# Mutating a minibinder against ribosomal silencing factor RsfS

RsfS is a bacterial protein that keeps the ribosomal subunits from joining. The site examined here spanned a sheet of strands, the helices beside it and nearby loops.

Target sequence: MQERIERIIKILDAKKAEAIEAIDMSGREYIAKCVIIATTMGERHAYSLTDDLKEGLKDEGEQFLGIESSGDWVVIDLGDILIHLMSAQYRAKYNIEEFLSKLKEVKA

Starting binder, 78 residues: SNMTLKERAKAFAKEQGLNEEQYPAVMIAWAIVSLAVLLARESGDYRPLRKHLGLLAEDLEPYLSEEQIEELLKVFMQ

Folding the sequences together gives this model.
């Protein structure tokens, strides 16, 4: 799990995604064991990142069970890992940083 | 359960009589609502969840109504 998360983060970072967060969901009642959230510059960047993930993970045994998008917001389902690619505007609008902060408080 | 997010979103879309154009909106709404519900359950504070439902209704209106987003919420609040 940890090596897979680090590999995904490395790909996203190399392609200029920002504010990359990995949230451990193990021990929670949730459909995935990890959620990765990354900020993009927009729709084209999100699609380019998606292609880079598919290319960089194809030989690592990852299965892309679902890829769905609405504008500059993309959700990628790897089964036990969910990846959200979203613009800074959407990340701010939905107050994702506050969500992440509260999740850490409750866990602690 | 062993169902993927995509499988759950498709099952919901089929139950609501939604078409293929609406699948991306369902998937996005499902992903955000599931996180917001998790936070609400763990914190005991449901105000952020209500705010996110309103924002989703605005952003996804061409593809999902507020009513359909509230039906999605019921799946997680059981």
């Amino acid at each position: 799990m940890q090596e897979r998360i680090e590999r995904i983060i490395k790909i996203l970072d190399a392609k200029k995604a920002e504010a990359i967060e990995a949230i451990d969901m193990s021990g929670r009642e949730y459909i995935a064991k990890c959620v990765i959230i990354a900020t993009t510059m927009g729709e084209r960047h999100a699609y380019s990142l998606t292609d880079d993930l598919k290319e960089g993970l194809k030989d690592e045994g990852e299965q892309f069970l679902g890829i769905e998008s609405s504008g500059d917001w993309v959700v990628i389902d790897l089964g036990d890992i969910l990846i959200h690619l979203m613009s800074a505007q959407y990340r701010a609008k939905y107050n994702i940083e506050e969500f992440l902060s509260k999740l850490k408080e409750v866990k602690a | 359960s062993n169902m993927t997010l995509k499988e759950r979103a498709k099952a919901f879309a089929k139950e609501q009589g939604l078409n293929e154009e609406q699948y991306p909106a369902v998937m996005i709404a499902w992903a955000i609502v599931s996180l917001a519900v998790l936070l609400a359950r763990e914190s005991g504070d449901y105000r952020p969840l209500r705010k996110h439902l309103g924002l989703l209704a605005e952003d996804l209106e061409p593809y999902l109504s507020e009513e359909q987003i509230e039906e999605l919420l019921k799946v997680f609040m059981q």

All structures and changes in binding were computed, and none was confirmed by measurement. Each design was made by mutating the best design so far, initially the starting binder.

## Design 1: R8->T + L39->P + S43->L

Carrying R8->T + L39->P + S43->L, the binder was predicted to bind worse than the start, which was retained. R8 had rested on target I31 and L39 on target F99, K102 and L103, while S43 had no lasting partner. The variant could not be placed reliably. Proline may have distorted the binder's second helix, but its effect was not isolated.

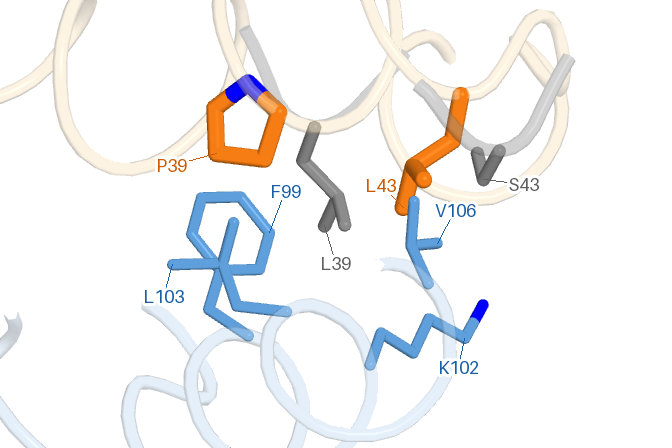
L39->P + S43->L overlaid on the earlier pose, with old side chains gray, new ones orange, and target F99, K102, L103 and V106 blue. The close-ups each come from a single predicted structure, whose polar contacts are dashed; some don't hold up in repeat predictions, and the text doesn't count them.

## Design 2: S43->E + P48->I + E58->S

The S43->E + P48->I + E58->S variant's computed affinity was lower than the start's, and it was dropped. P48 had only grazed target F99 and K102, and E58 target K93. Such marginal contacts did not explain the decline, and no dependable pose emerged.

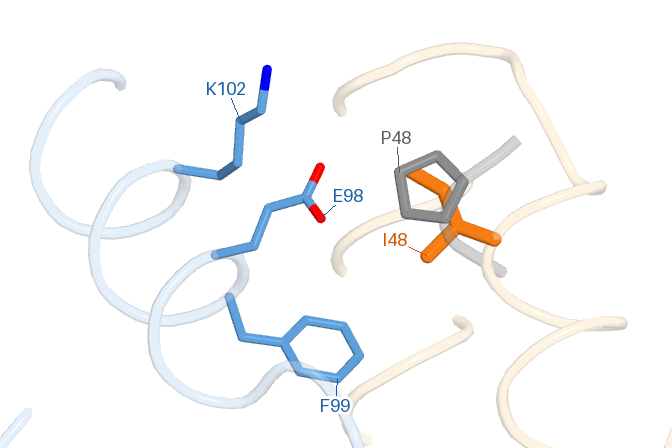
P48->I beside target E98, F99 and K102.

## Design 3: E42->D

Predicted binding under E42->D was impaired, so the start stood. E42 had formed a salt bridge with target R28 and touched target V106. Aspartate keeps the charge but is one carbon shorter, so reach probably mattered, although the variant's position was uncertain.

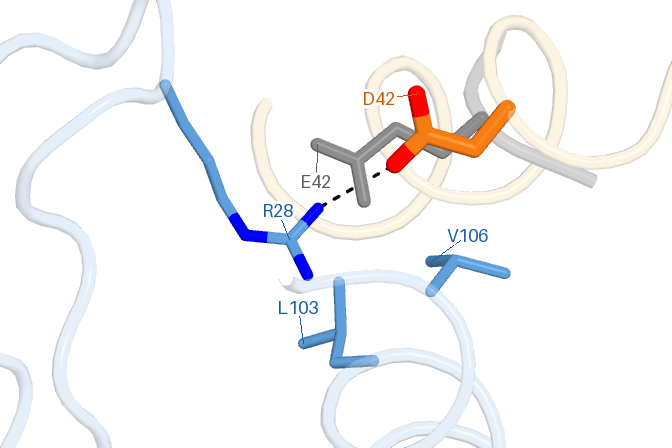
E42->D near target R28, L103 and V106.

## Design 4: L5->V

With L5->V in place, the modelled binder bound worse than the start and was set aside. L5, in the first helix, had lain against target I31 and L82, with a backbone hydrogen bond to target D77. No clear pose resulted, but valine's shorter reach and lower helix propensity were possible causes.

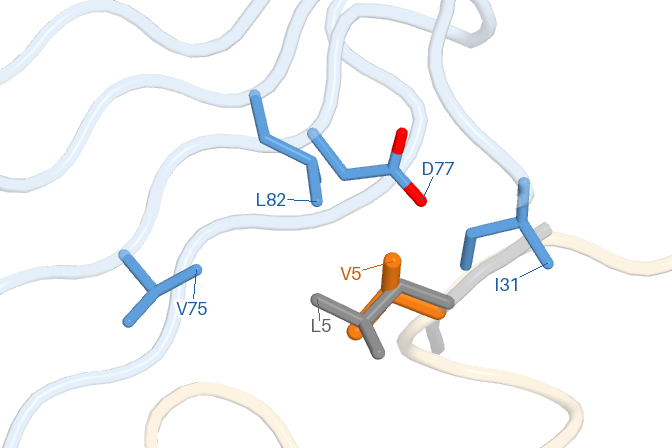
L5->V with target I31, V75, D77 and L82.

## Design 5: I32->F

Carrying I32->F, the binder was greatly improved in predicted binding and became the best design so far. In the second helix, I32 had met only target W73, whereas F32 also reached target Y94, I96 and F99. The larger ring apparently filled a hydrophobic space between the target's sheet and helices. Elsewhere, A31, L56 and E58 gained contacts with target Y30, W73 and K93 respectively, while D45 lost its salt bridge to target K102.

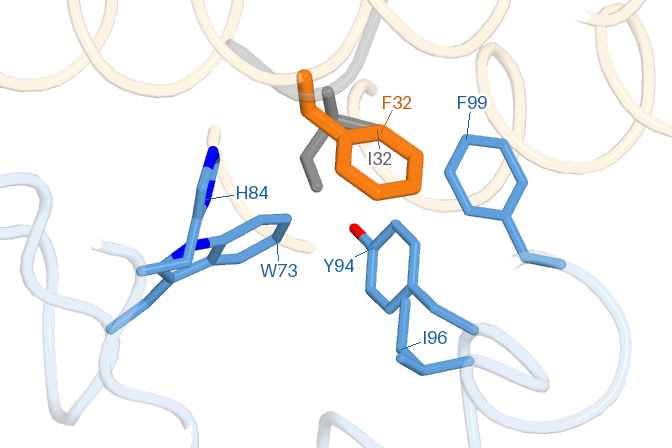
I32->F among target W73, H84, Y94, I96 and F99.

## Design 6: S43->N + D59->N

The S43->N + D59->N variant's expected affinity was far below that of design 5, and it was discarded. S43 had merely brushed target V106, but D59 had touched target Y90, paired with target K93 and hydrogen-bonded to target Y94. Losing that charge was a likely cause, though the mutations came together and gave no reliable structure.

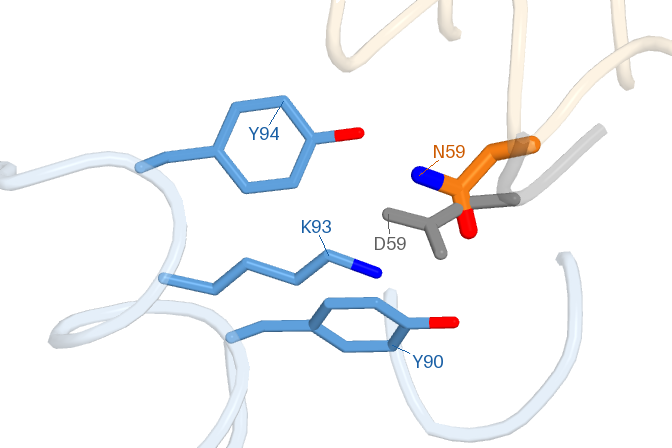
D59->N overlaid on the earlier pose, near target Y90, K93 and Y94.

## Design 7: L55->P

Computed binding under L55->P was severely impaired, leaving design 5 ahead. L55, in the third helix, had lain against target K93 and Y94, with a backbone hydrogen bond to the latter. Proline lacks the amide hydrogen that helices use and may have unsettled this segment here, though the pose was unresolved.

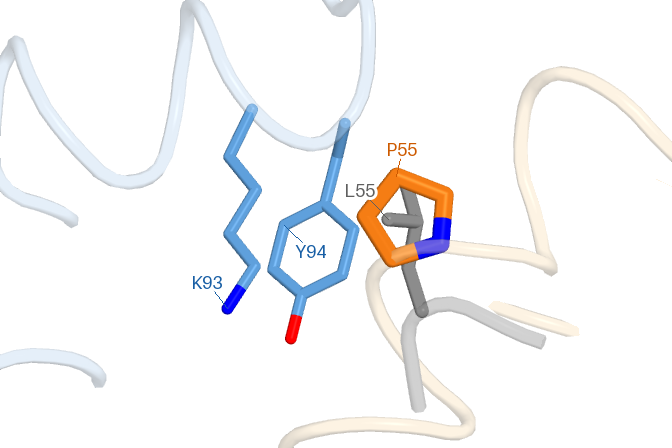
L55->P beside target K93 and Y94.

## Design 8: I28->T + L56->G

With I28->T + L56->G, the binder was predicted to bind far worse than design 5 and was not kept. I28 had covered target S69, W73, V74 and V75, and L56 had met target W73 and Y94. Both mutations removed hydrophobic surface and favored helices less, which may explain why no convincing complex formed.

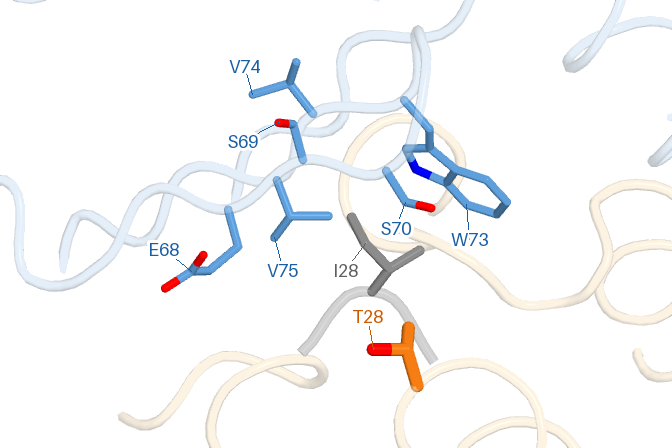
I28->T overlaid on the earlier pose, near target E68, S69, W73 and V75.

## Design 9: M27->Y + F32->I

Carrying M27->Y + F32->I, the binder was impaired in modelled binding, so design 5 remained. Y27 kept methionine's contacts with target E68 and V75, lost target G66 and hydrogen-bonded to target D77. I32 again reached only target W73. Undoing the earlier gain probably contributed, while tyrosine's own effect stayed unknown.

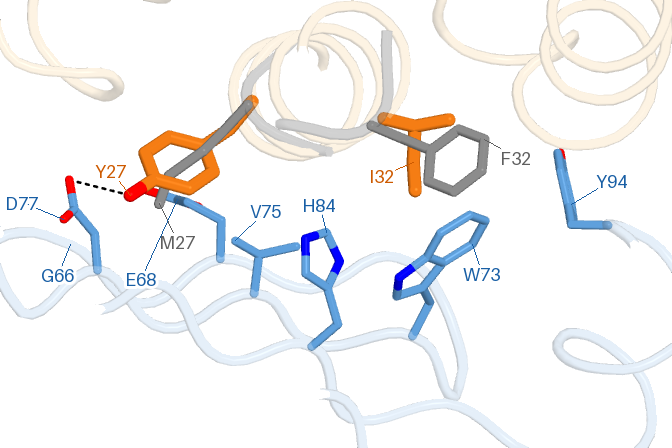
M27->Y + F32->I with target E68, W73, V75, D77 and Y94.

## Design 10: P24->S + L39->Y + H52->F

The P24->S + L39->Y + H52->F variant's predicted affinity was far higher than that of design 5, making it the best design so far. S24 added a hydrogen bond to target E68, which proline had only leaned on. Y39 kept leucine's partners and extended to target V106. F52 gave up histidine's hydrogen bond to the target Y94 backbone but stayed against target Y94 and F99, an aromatic setting suited to phenylalanine. No single mutation could be credited.

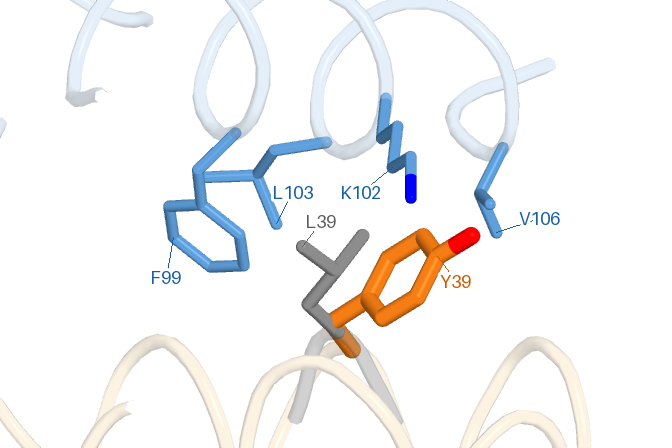
L39->Y against target F99, K102, L103 and V106.

## Design 11: S24->R + L55->P

Modelled binding under S24->R + L55->P was greatly impaired, and design 10 was retained. R24 lost serine's hydrogen bond and only skimmed target E68 and S69. P55 still met target K93 and Y94 and gained a backbone hydrogen bond to the latter, but neighboring L56 stopped packing against that tyrosine.

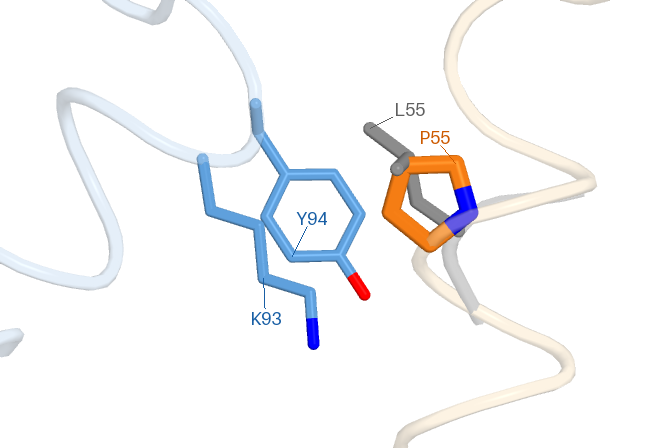
L55->P facing target K93 and Y94.

## Design 12: S24->R

With S24->R alone, the binder was expected to bind worse than design 10 and was dropped. The hydrogen bond to target E68 vanished again, as did binder Y23's contact with it. Despite its complementary charge, arginine seemed too long for this spot. The milder decline suggested that proline had added to the cost in design 11.

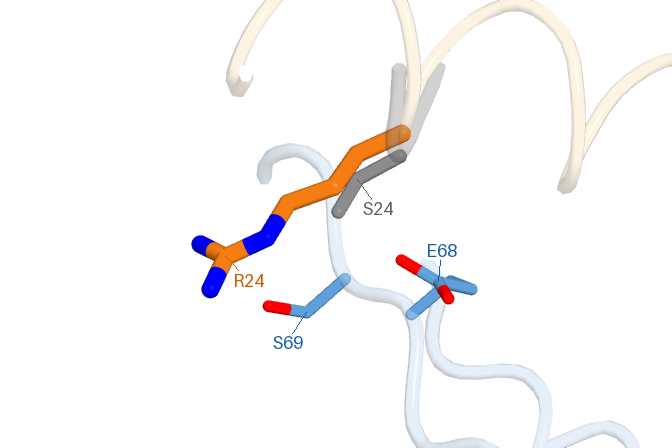
S24->R near target E68 and S69.

## Design 13: F32->L + L55->P

Carrying F32->L + L55->P, the binder improved on design 10 in predicted binding and became the best design so far. L32 held target W73 and Y94 but released target H84 and I96. P55 kept leucine's partners and added a backbone hydrogen bond to target Y94. Proline had accompanied losses before, so the smaller residue at 32 may have helped accommodate it, though the contacts did not establish this.

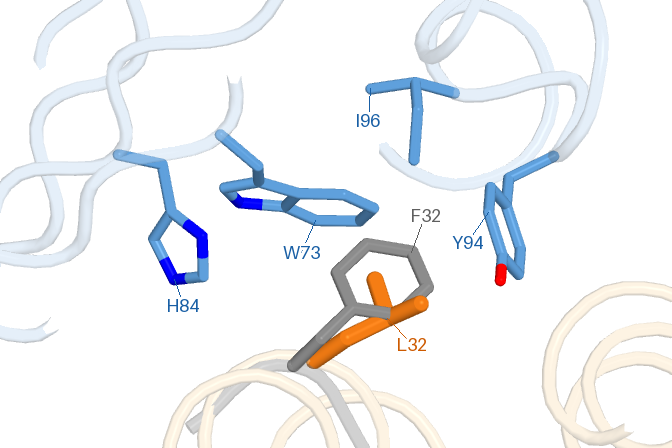
F32->L among target W73, H84, Y94 and I96.

## Design 14: L32->F + L38->Y + D59->N

The L32->F + L38->Y + D59->N variant's computed affinity was far lower than that of design 13, which was kept. F32 spread to target H84, M86, I96 and F99 but left target Y94. Y38 added target M25 and L103 to leucine's loop contacts. N59 traded the bonds to target K93 and Y94 for a hydrogen bond to target Y90. Broader packing seemingly failed to offset these losses.

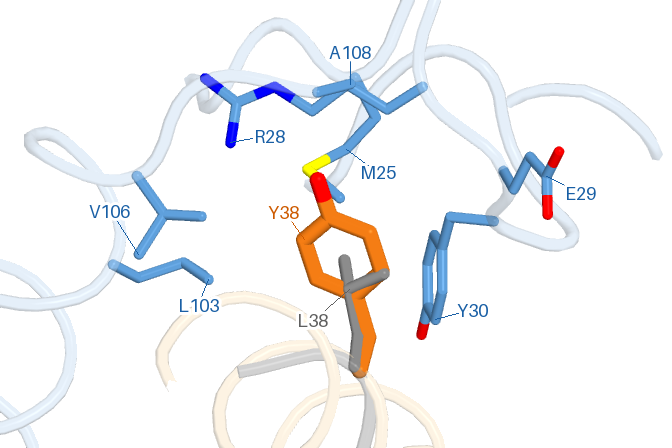
L38->Y with target M25, R28, E29, Y30 and L103.

## Design 15: W30->D

Predicted binding under W30->D was severely impaired, so design 13 stood. W30, in the second helix, had covered target I31 and L82, whereas aspartate made no lasting contact. A short, charged side chain presumably could not replace a broad ring on this nonpolar patch.

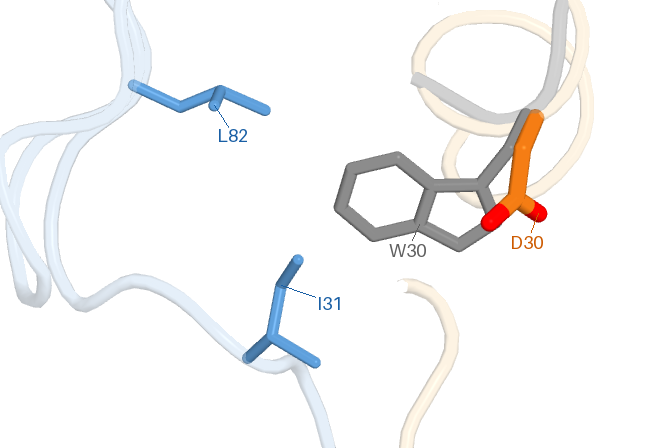
W30->D beside target I31 and L82.

## Design 16: Y39->F + L56->S

With Y39->F + L56->S, the modelled binder bound far worse than design 13 and was discarded. Y39 had lain along target F99, K102, L103 and V106, and L56 against target Y94. Losing tyrosine's hydroxyl, leucine's bulk or both could have been responsible, and no trustworthy pose was available to help decide.

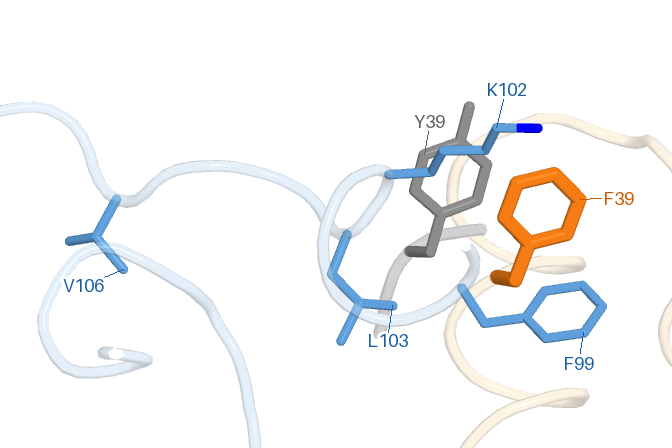
Y39->F near target F99, K102, L103 and V106.

## The resulting binder

Design 13 was best overall, with a confidently modelled interface and far better predicted binding than the start. It carried P24->S + I32->L + L39->Y + H52->F + L55->P.

Final sequence: SNMTLKERAKAFAKEQGLNEEQYSAVMIAWALVSLAVLYARESGDYRPLRKFLGPLAEDLEPYLSEEQIEELLKVFMQ

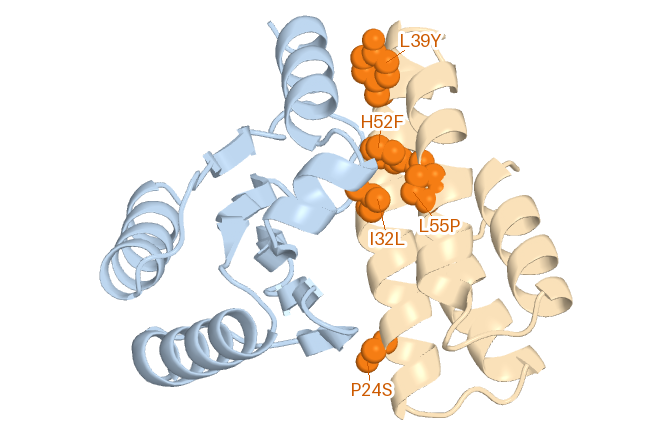
The final complex, with the target pale blue, the binder pale orange and side chains differing from the start as orange spheres.

## What RsfS wants from a binder

The predictions favored a hydrophobic center: binder I28 on the target's sheet, W30 over target I31 and L82, and L56 against target Y94. Binder position 32 did best when phenylalanine or leucine reached both target W73 and Y94. Aromatic Y39 and F52 along the target's helices were favored as a group with S24, a small hydrogen-bond donor to target E68. At the edges, the better designs kept acidic E42 and D59 paired with target R28 and K93.

The predictions disfavored shortening binder L5 or E42, arginine at 24 and aspartate at 30, along with combinations that shrank L56, neutralized D59 or put proline at 39. Proline at 55 was favored only alongside leucine at 32, so those positions are best judged together.